Client: Which surface of the target does this nanobody cover?

Consultant: It covers a cysteine-containing loop, the neighbouring strands and one side of a helix on a DUF7455 domain-containing protein from Actinomycetes. The sequence may represent just one domain of that protein.

Client: Here is the target sequence: MAQIAPDTTSLDERDSSHRLTASDRCDSCGAQAYIRVAIGSSELLFCAHHGKKYQDKLATIASNWHDESDRLLQDNRA

And the starting nanobody: QVQLQESGGGLVQAGGSLRLSCAASGTTSSINLSGWYRQAPGKEREFVATIRRSGSLRYADSVKGRFTISRDNAKNTVYLQMNSLKPEDTAVYYCAVFRLGDDIEMYWGQGTQVTVSS

This is the structural model for those sequences.
Amino acid sequence: MAQIAPDTTSLDERDSSHRLTASDRCDSCGAQAYIRVAIGSSELLFCAHHGKKYQDKLATIASNWHDESDRLLQDNRA
Amino acid sequence: QVQLQESGGGLVQAGGSLRLSCAASGTTSSINLSGWYRQAPGKEREFVATIRRSGSLRYADSVKGRFTISRDNAKNTVYLQMNSLKPEDTAVYYCAVFRLGDDIEMYWGQGTQVTVSS
Repeated sequence: MAQIAPDTTSLDERDSSHRLTASDRCDSCGAQAYIRVAIGSSELLFCAHHGKKYQDKLATIASNWHDESDRLLQDNRA
Repeated sequence: QVQLQESGGGLVQAGGSLRLSCAASGTTSSINLSGWYRQAPGKEREFVATIRRSGSLRYADSVKGRFTISRDNAKNTVYLQMNSLKPEDTAVYYCAVFRLGDDIEMYWGQGTQVTVSS
């Protein structure tokens, strides 16, 4: 029985590369969002704090996780 | 707990308009994202429009310029105004909301049928 490994190309490449801006606000608190989470066809946005708060729950229900929170370290350093 | 009741569906001719309503009850002060989704027979459920607690809006490309999502906080009701309807808009339309408290909770309505005849 021969099996070729499936090609798992990025499912949401355009959305995964889309940079979050200051106009993107955390759905929990309204601070700037650095995390975009896909849940089915829905989308939630989080600041770094609330992304961490919900991380365990999101890991069980999210289909995609786009995290730009490293920008906080880079932007702060500049 | 949040309960959702959709209304406003029906049969309409192409080019016509309908306004859907989604009335929410229960712990509605903690709703952070509300939206409309639709599912045609034999197809996957697809995103139509959302409104965030901040007031920010998103639309599927297929409905931009024709559909408008809005909210009346005094009535705990979310609306979808559908103009310039096409036969391809025929589907069951579902309201959904997210509550972001100690847990993330998602609630769905039972759906309302929209049929657009040519």

Consultant: Numbering runs sequentially along each chain, without an antibody scheme. The structures and every change in binding are computed predictions, unconfirmed by measurement. Each candidate is compared with the template, meaning the best design so far.

Client: What does L33V do in the binder's CDR1?

Consultant: L33 rests against target L44, on a strand. The substitution is predicted to boost binding and enters the template. Valine keeps that contact and adds target D27, while binder I104 gains target L44 and K57. The shorter side chain may let the surfaces settle together.

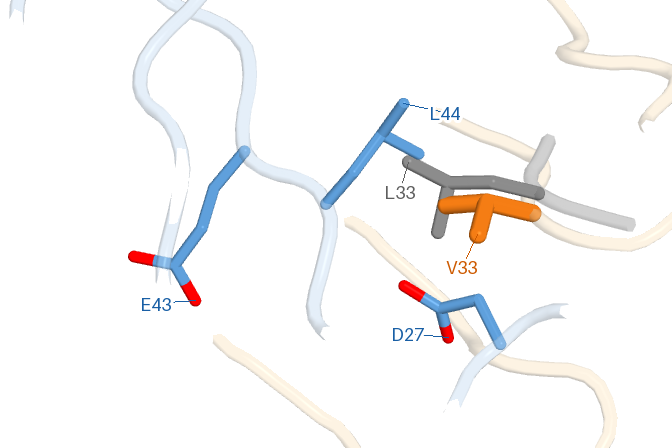
L33V near target D27, E43 and L44, with the old side chain gray, the new one orange and target residues blue. Only one of the repeated predictions is pictured each time, with dashes for its possible hydrogen bonds; the text counts only contacts that most of the models share.

Client: And R53K, in CDR2?

Consultant: R53 hydrogen-bonds to the backbone of target S28. Predicted binding is essentially unchanged, so the template keeps arginine. Lysine finds no lasting contact, which suggests that this hydrogen bond contributes little.

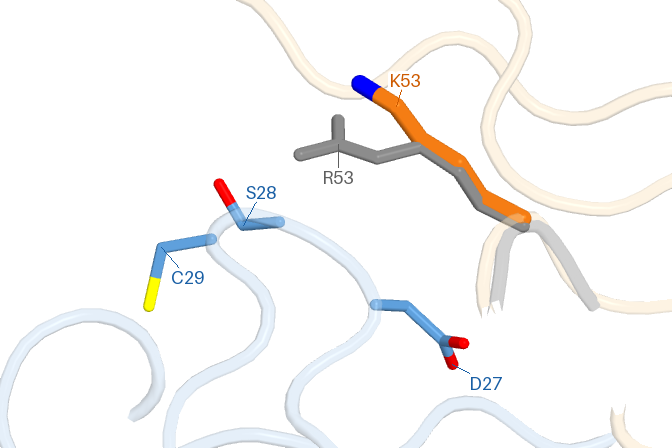
R53K beside target D27, S28 and C29.

Client: What about S54Y/S56G in the same loop?

Consultant: Binder S54 only grazes target R25, and S56 has no stable partner. Predicted affinity is higher, and both substitutions are carried forward. The tyrosine lies across target D27, S28, C29 and G30, while G56 makes no steady contact and binder R58 stops packing against target E43. Covering the loop may help, as may glycine's backbone freedom, but their effects are not separated.

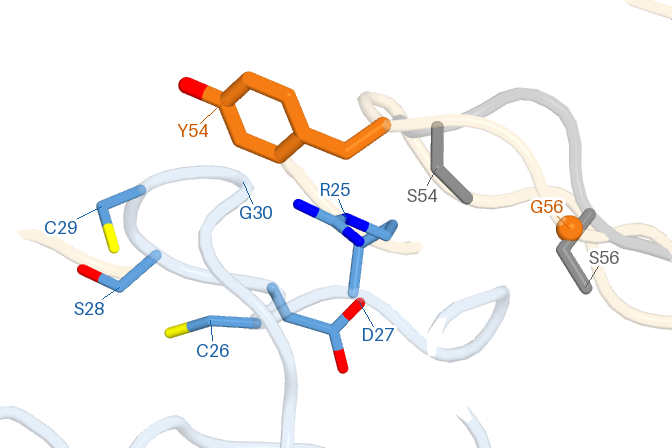
S54Y/S56G at the target loop from R25 to G30.

Client: How does Y54D/F98Y fare?

Consultant: Binder Y54 covers that loop, and F98 in CDR3 sits against target I39, S42 and L44. Predicted binding is greatly reduced, so the template stands. The nanobody shifts, with D54 merely skimming target R25 and G30. Y98 hydrogen-bonds to target S42 and keeps L44 but loses I39. An acid near target D27 or a hydroxyl in a greasy patch could each be costly.

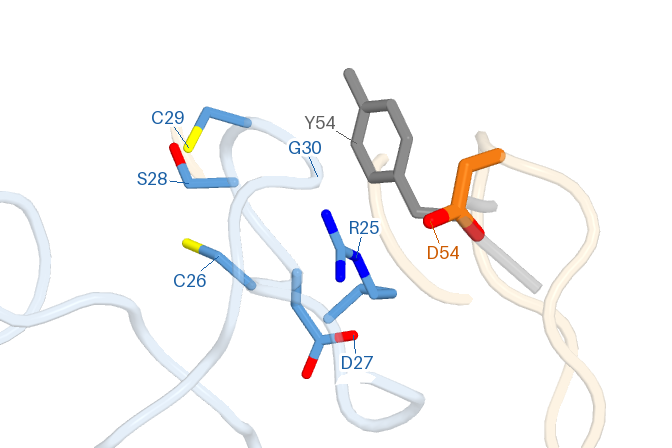
Y54D alongside target residues R25 through G30.

Client: What happens with F98W/I104V?

Consultant: F98 touches target I39, S42 and L44, and I104 touches target L44, Y54 and L58. This candidate is expected to enhance affinity and becomes the template. W98 spans target I39, L44 and L58 and hydrogen-bonds to S42. V104 meets Y54, K57 and L58 on the target helix, with a backbone hydrogen bond to K57. The larger ring plausibly links strands and helix while valine makes room, though neither earns the credit alone.

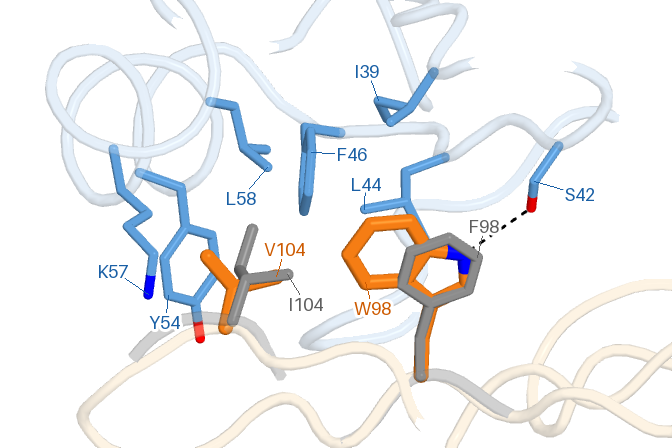
F98W/I104V among target I39, S42, L44, Y54, K57 and L58.

Client: Does D102Y/E105D in CDR3 make a difference?

Consultant: D102 brushes target K53 and Y54, while E105 has no regular contact. Predicted affinity stays about level, and neither substitution is kept. The new residues are similarly detached, probably too peripheral to matter.

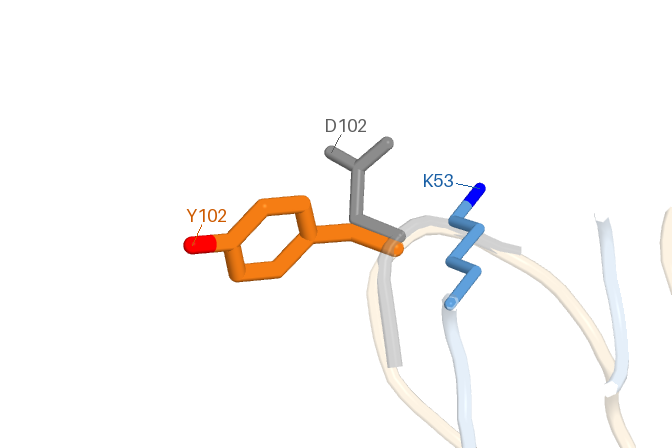
D102Y near target K53.

Client: And the combination R53K/D102Y?

Consultant: In this template R53 has no steady partner, and D102 only skirts the target helix. The pair leaves predicted binding much the same and is not adopted. K53 stays free and Y102 scarcely reaches target Y54 and K57, so the added ring apparently buries little surface.

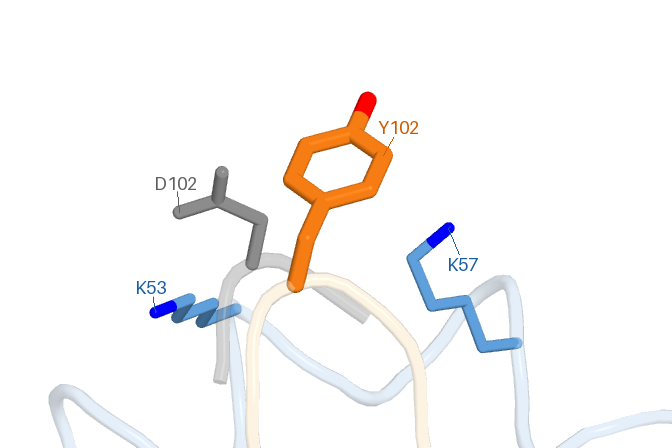
D102Y with target K53 and K57.

Client: What comes of N32V/Y54F?

Consultant: N32 in CDR1 hydrogen-bonds to the backbone of target D27, and binder Y54 lies over target D27 to G30. There is no clear change in predicted affinity, so the template remains. V32 packs against target D27, and F54 against target R25, D27, C29 and G30. Packing may offset the lost hydrogen bond, and the tyrosine hydroxyl looks dispensable.

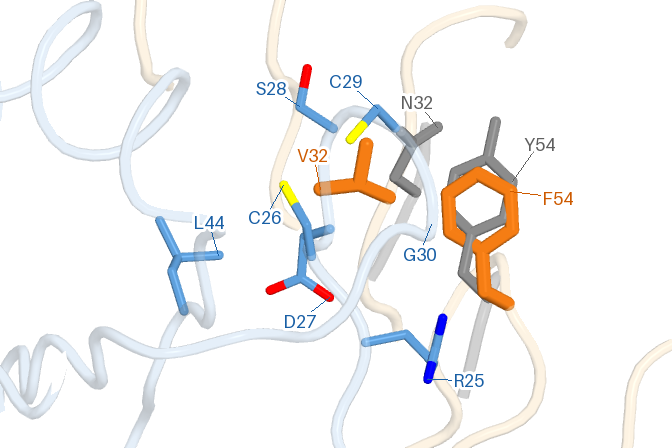
N32V/Y54F by target R25 through G30 and L44.

Client: What does E105D do alone?

Consultant: E105 makes no persistent contact with the target. Predicted binding is effectively unchanged, and glutamate stays. D105 does form a salt bridge with target K57, but an exposed charge pair may gain little over contact with water.

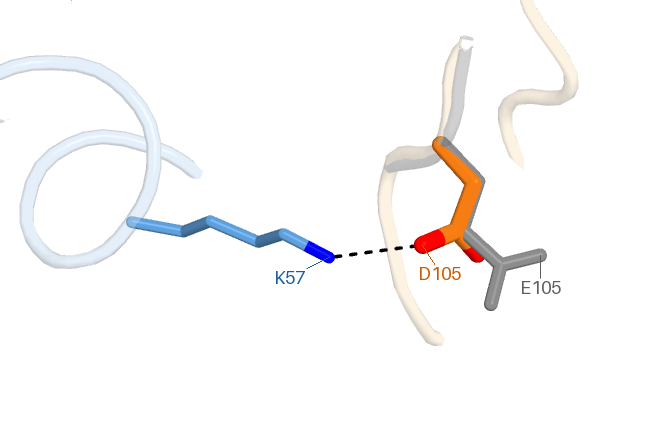
E105D next to target K57.

Client: How about R52K/W98I?

Consultant: R52 in CDR2 forms salt bridges with target D27 and E43 and leans on L45. W98 contacts target I39, S42, L44 and L58. The pair is predicted to diminish binding and is set aside. K52 keeps the bridge to target D27 but bonds to E43 only through that residue's backbone, and I98 reaches only target L44. Weaker charge pairing, a less filled patch or both could be responsible.

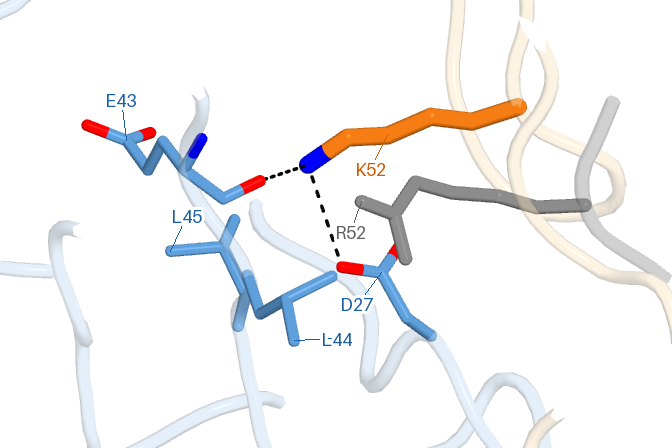
R52K facing target D27, E43, L44 and L45.

Client: What is the prediction for Y54T/R58L?

Consultant: Binder Y54 covers target D27 to G30. R58 in CDR2 pairs with target D24 and E43, but lies near the like charge of target R36. Predicted affinity is similar, and the template is retained. T54 touches target R25, while L58 hardly meets target E13 and E43. The contacts do not readily explain this tolerance, though relief of repulsion might offset some losses.

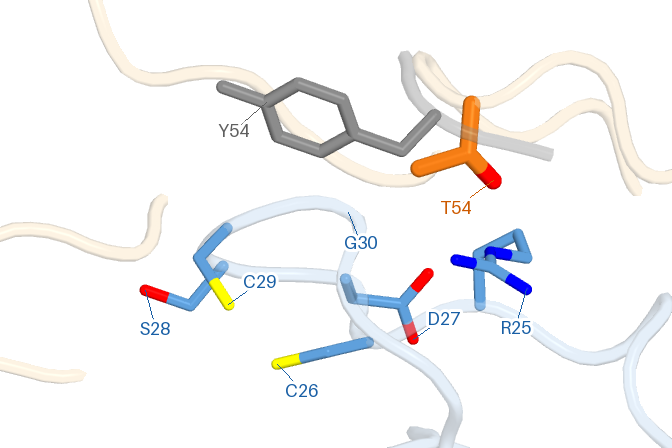
Y54T at the target loop spanning R25 to G30.

Client: And W98H/G101Q?

Consultant: W98 fills the patch of target I39, L44 and L58, and the G101 backbone hydrogen-bonds to target K53 and Y54. Predicted affinity is lower, so neither is carried forward. Q101 preserves those backbone bonds. H98 still bonds to target S42 and touches L44, but misses I39 and L58. The smaller, more polar ring is the likelier cause, although it is not tested alone.

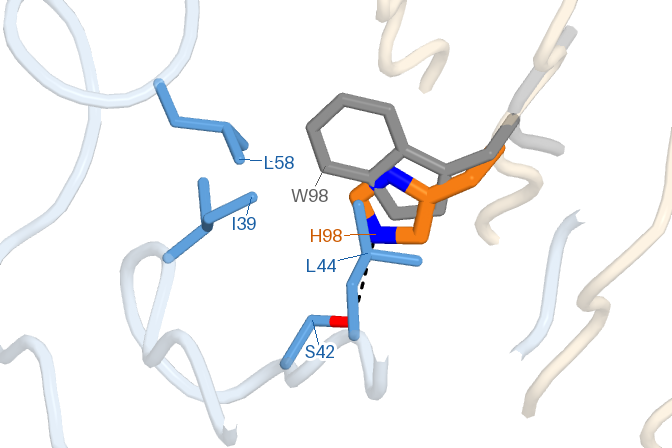
W98H amid target I39, S42, L44 and L58.

Client: Where does V33P/G101H lead?

Consultant: V33 sits against target D27 and L44, and G101 holds the target helix through its backbone. Binding is predicted to stay about the same, leaving the template in place. P33 and H101 both reproduce those contacts. A compact nonpolar residue seems to suit position 33, while the backbone bonds at 101 apparently need no particular side chain.

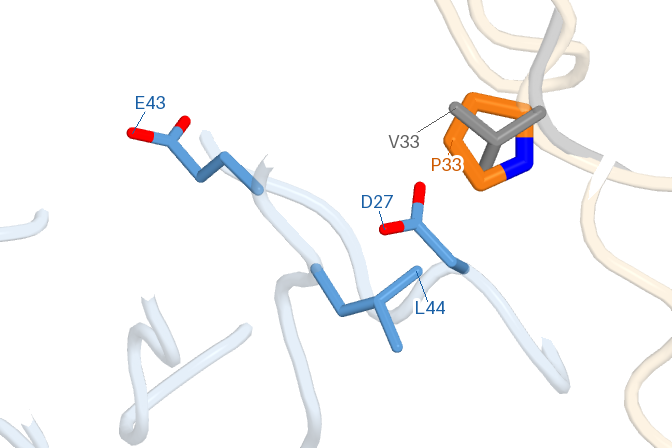
V33P beside target D27, E43 and L44.

Client: What about R52N/V104Y?

Consultant: R52 bridges target D27 and E43, and V104 lies on target Y54, K57 and L58. This candidate is expected to reduce affinity sharply and is dropped. N52 offers only a hydrogen bond to target D27. Y104 touches target K57, L58 and I61, but loses target Y54 and the backbone bond to K57. Lost charge and extra bulk against the helix may both contribute.

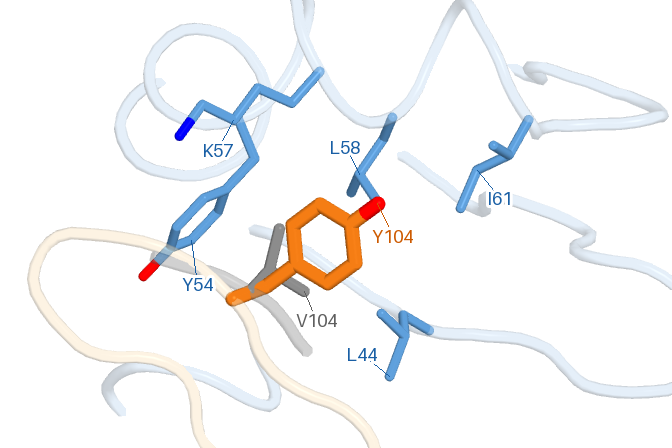
V104Y near target L44, Y54, K57, L58 and I61.

Client: How does R58K/W98L compare?

Consultant: R58 pairs with target D24 and E43, while W98 stretches from the target's strands to its helix. Predicted binding is reduced, and the template holds. K58 barely reaches target E43, and L98 contacts only target L44. Since an earlier candidate tolerates losing R58, the missing tryptophan is the stronger suspect.

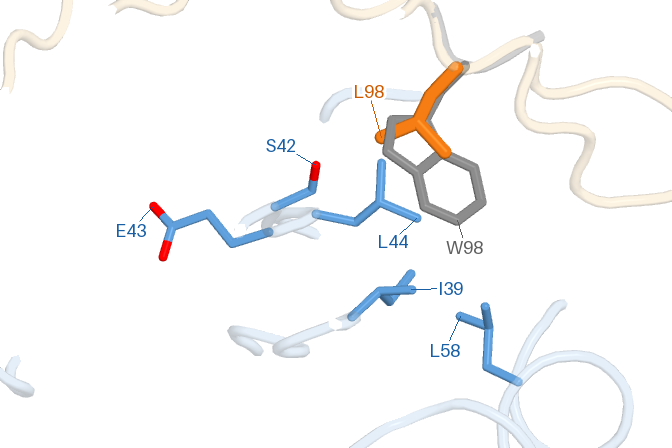
W98L with target I39, S42, E43, L44 and L58.

Client: What does L100H/D102I do in CDR3?

Consultant: L100 rests on target D27, and D102 lightly brushes target K53 and Y54. Together they are predicted to diminish binding, so neither stays. H100 touches target D27 and F46 and hydrogen-bonds to S28, while I102 remains peripheral. However, binder G101 loses its bond to target K53, and V104 its packing on target K57 and L58. Accommodating histidine may loosen the loop's hold on the helix.

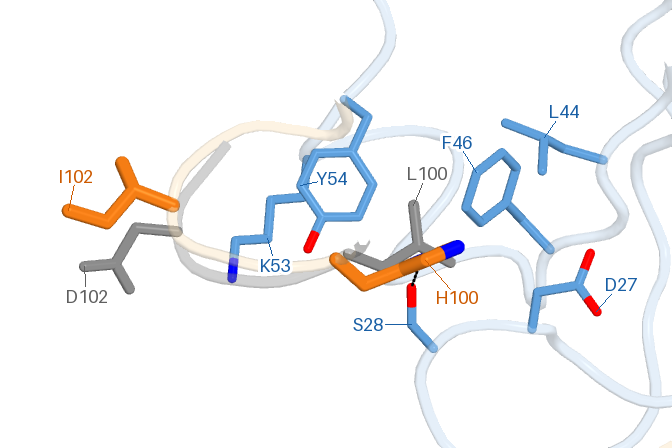
L100H/D102I among target D27, S28, F46, K53 and Y54.

Client: And R52H/R58H?

Consultant: Both arginines pair with target E43, with R52 also reaching target D27 and R58 target D24. Predicted affinity comes out lower, and the arginines remain. H52 makes just a hydrogen bond to target D27, and H58 has no steady contact. Histidine is shorter and mostly uncharged, so it probably serves these acids poorly.

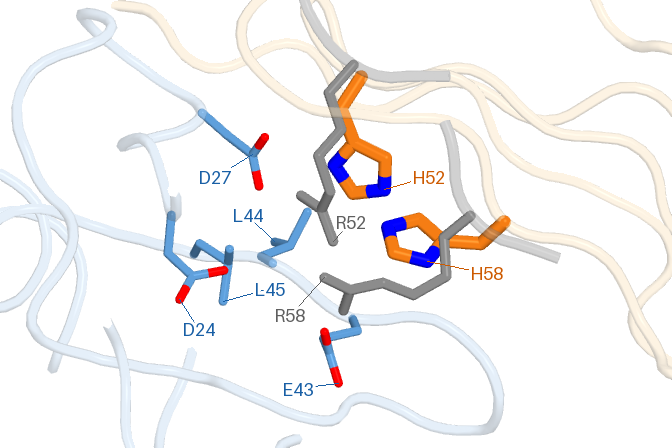
R52H/R58H opposite target D24, D27, E43 and L45.

Client: What is the effect of D103S?

Consultant: D103 in CDR3 forms a salt bridge with target K57. Predicted binding is about unchanged, and the template keeps aspartate. Serine loses the bridge and only grazes target Y54. As with E105D, charge pairing with target K57 appears to be worth little.

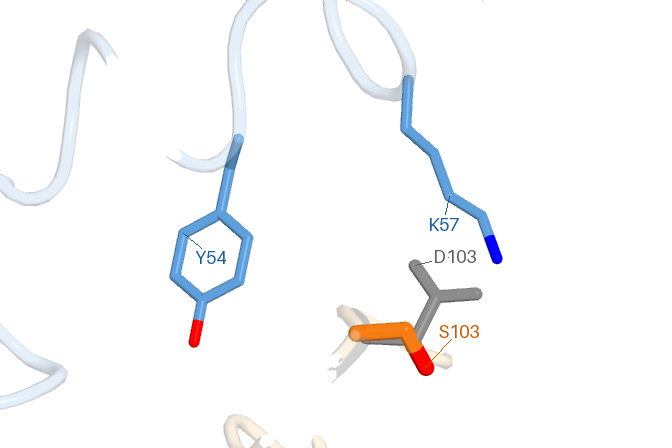
D103S by target Y54 and K57.

Client: And L100G?

Consultant: L100 packs against target D27. Predicted affinity is far lower, so leucine stays. G100 has no stable contact, and binder W98 gives up target I39 and its bond to S42, touching target D27 and S28 instead. Binder R58 also loses its bridge to target E43. Leucine may therefore brace CDR3 and position the tryptophan, which a flexible glycine would do poorly.

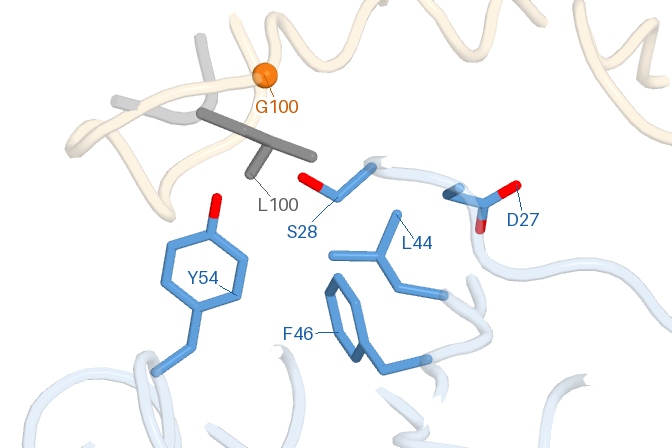
L100G near target D27, S28, L44, F46 and Y54.

Client: Which design is best overall?

Consultant: It is the template carrying L33V/S54Y/S56G/F98W/I104V. Its predicted binding is greatly improved over the start, and its interface is modelled with confidence.

Its sequence is: QVQLQESGGGLVQAGGSLRLSCAASGTTSSINVSGWYRQAPGKEREFVATIRRYGGLRYADSVKGRFTISRDNAKNTVYLQMNSLKPEDTAVYYCAVWRLGDDVEMYWGQGTQVTVSS

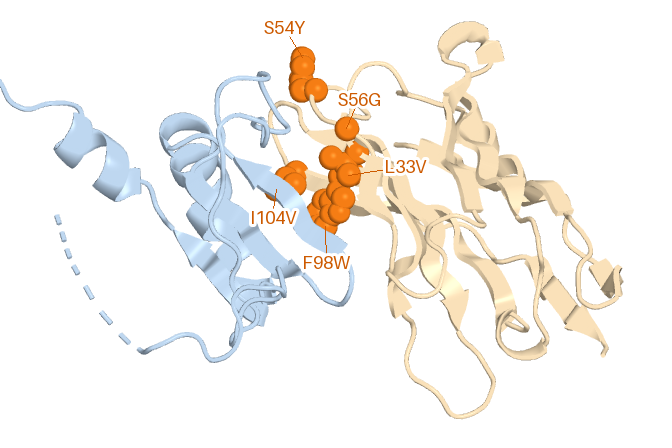
The whole final complex, with the target pale blue, the binder pale orange and side chains that differ from the start as orange spheres.

Client: So what does this target want from a binder?

Consultant: The predictions favor a hydrophobic CDR3 core. That means tryptophan at binder position 98 across target I39, L44 and L58, leucine at 100, and a compact residue such as valine at 104 against the helix. They also favor a small nonpolar residue at 33 and arginine at 52, between target D27 and E43. The evidence for 52, 98 and 104 comes from paired substitutions. Framework Y37 contacts target S41 and S42, but is never varied.

Binder position 54 accepts tyrosine, phenylalanine or threonine in the combinations tried, and 53, 102, 103 and 105 look permissive. The predictions argue against glycine at 100 and, less directly, against smaller residues at 98, replacing R52, a bulky ring at 104, histidine at 100 or an acid at 54.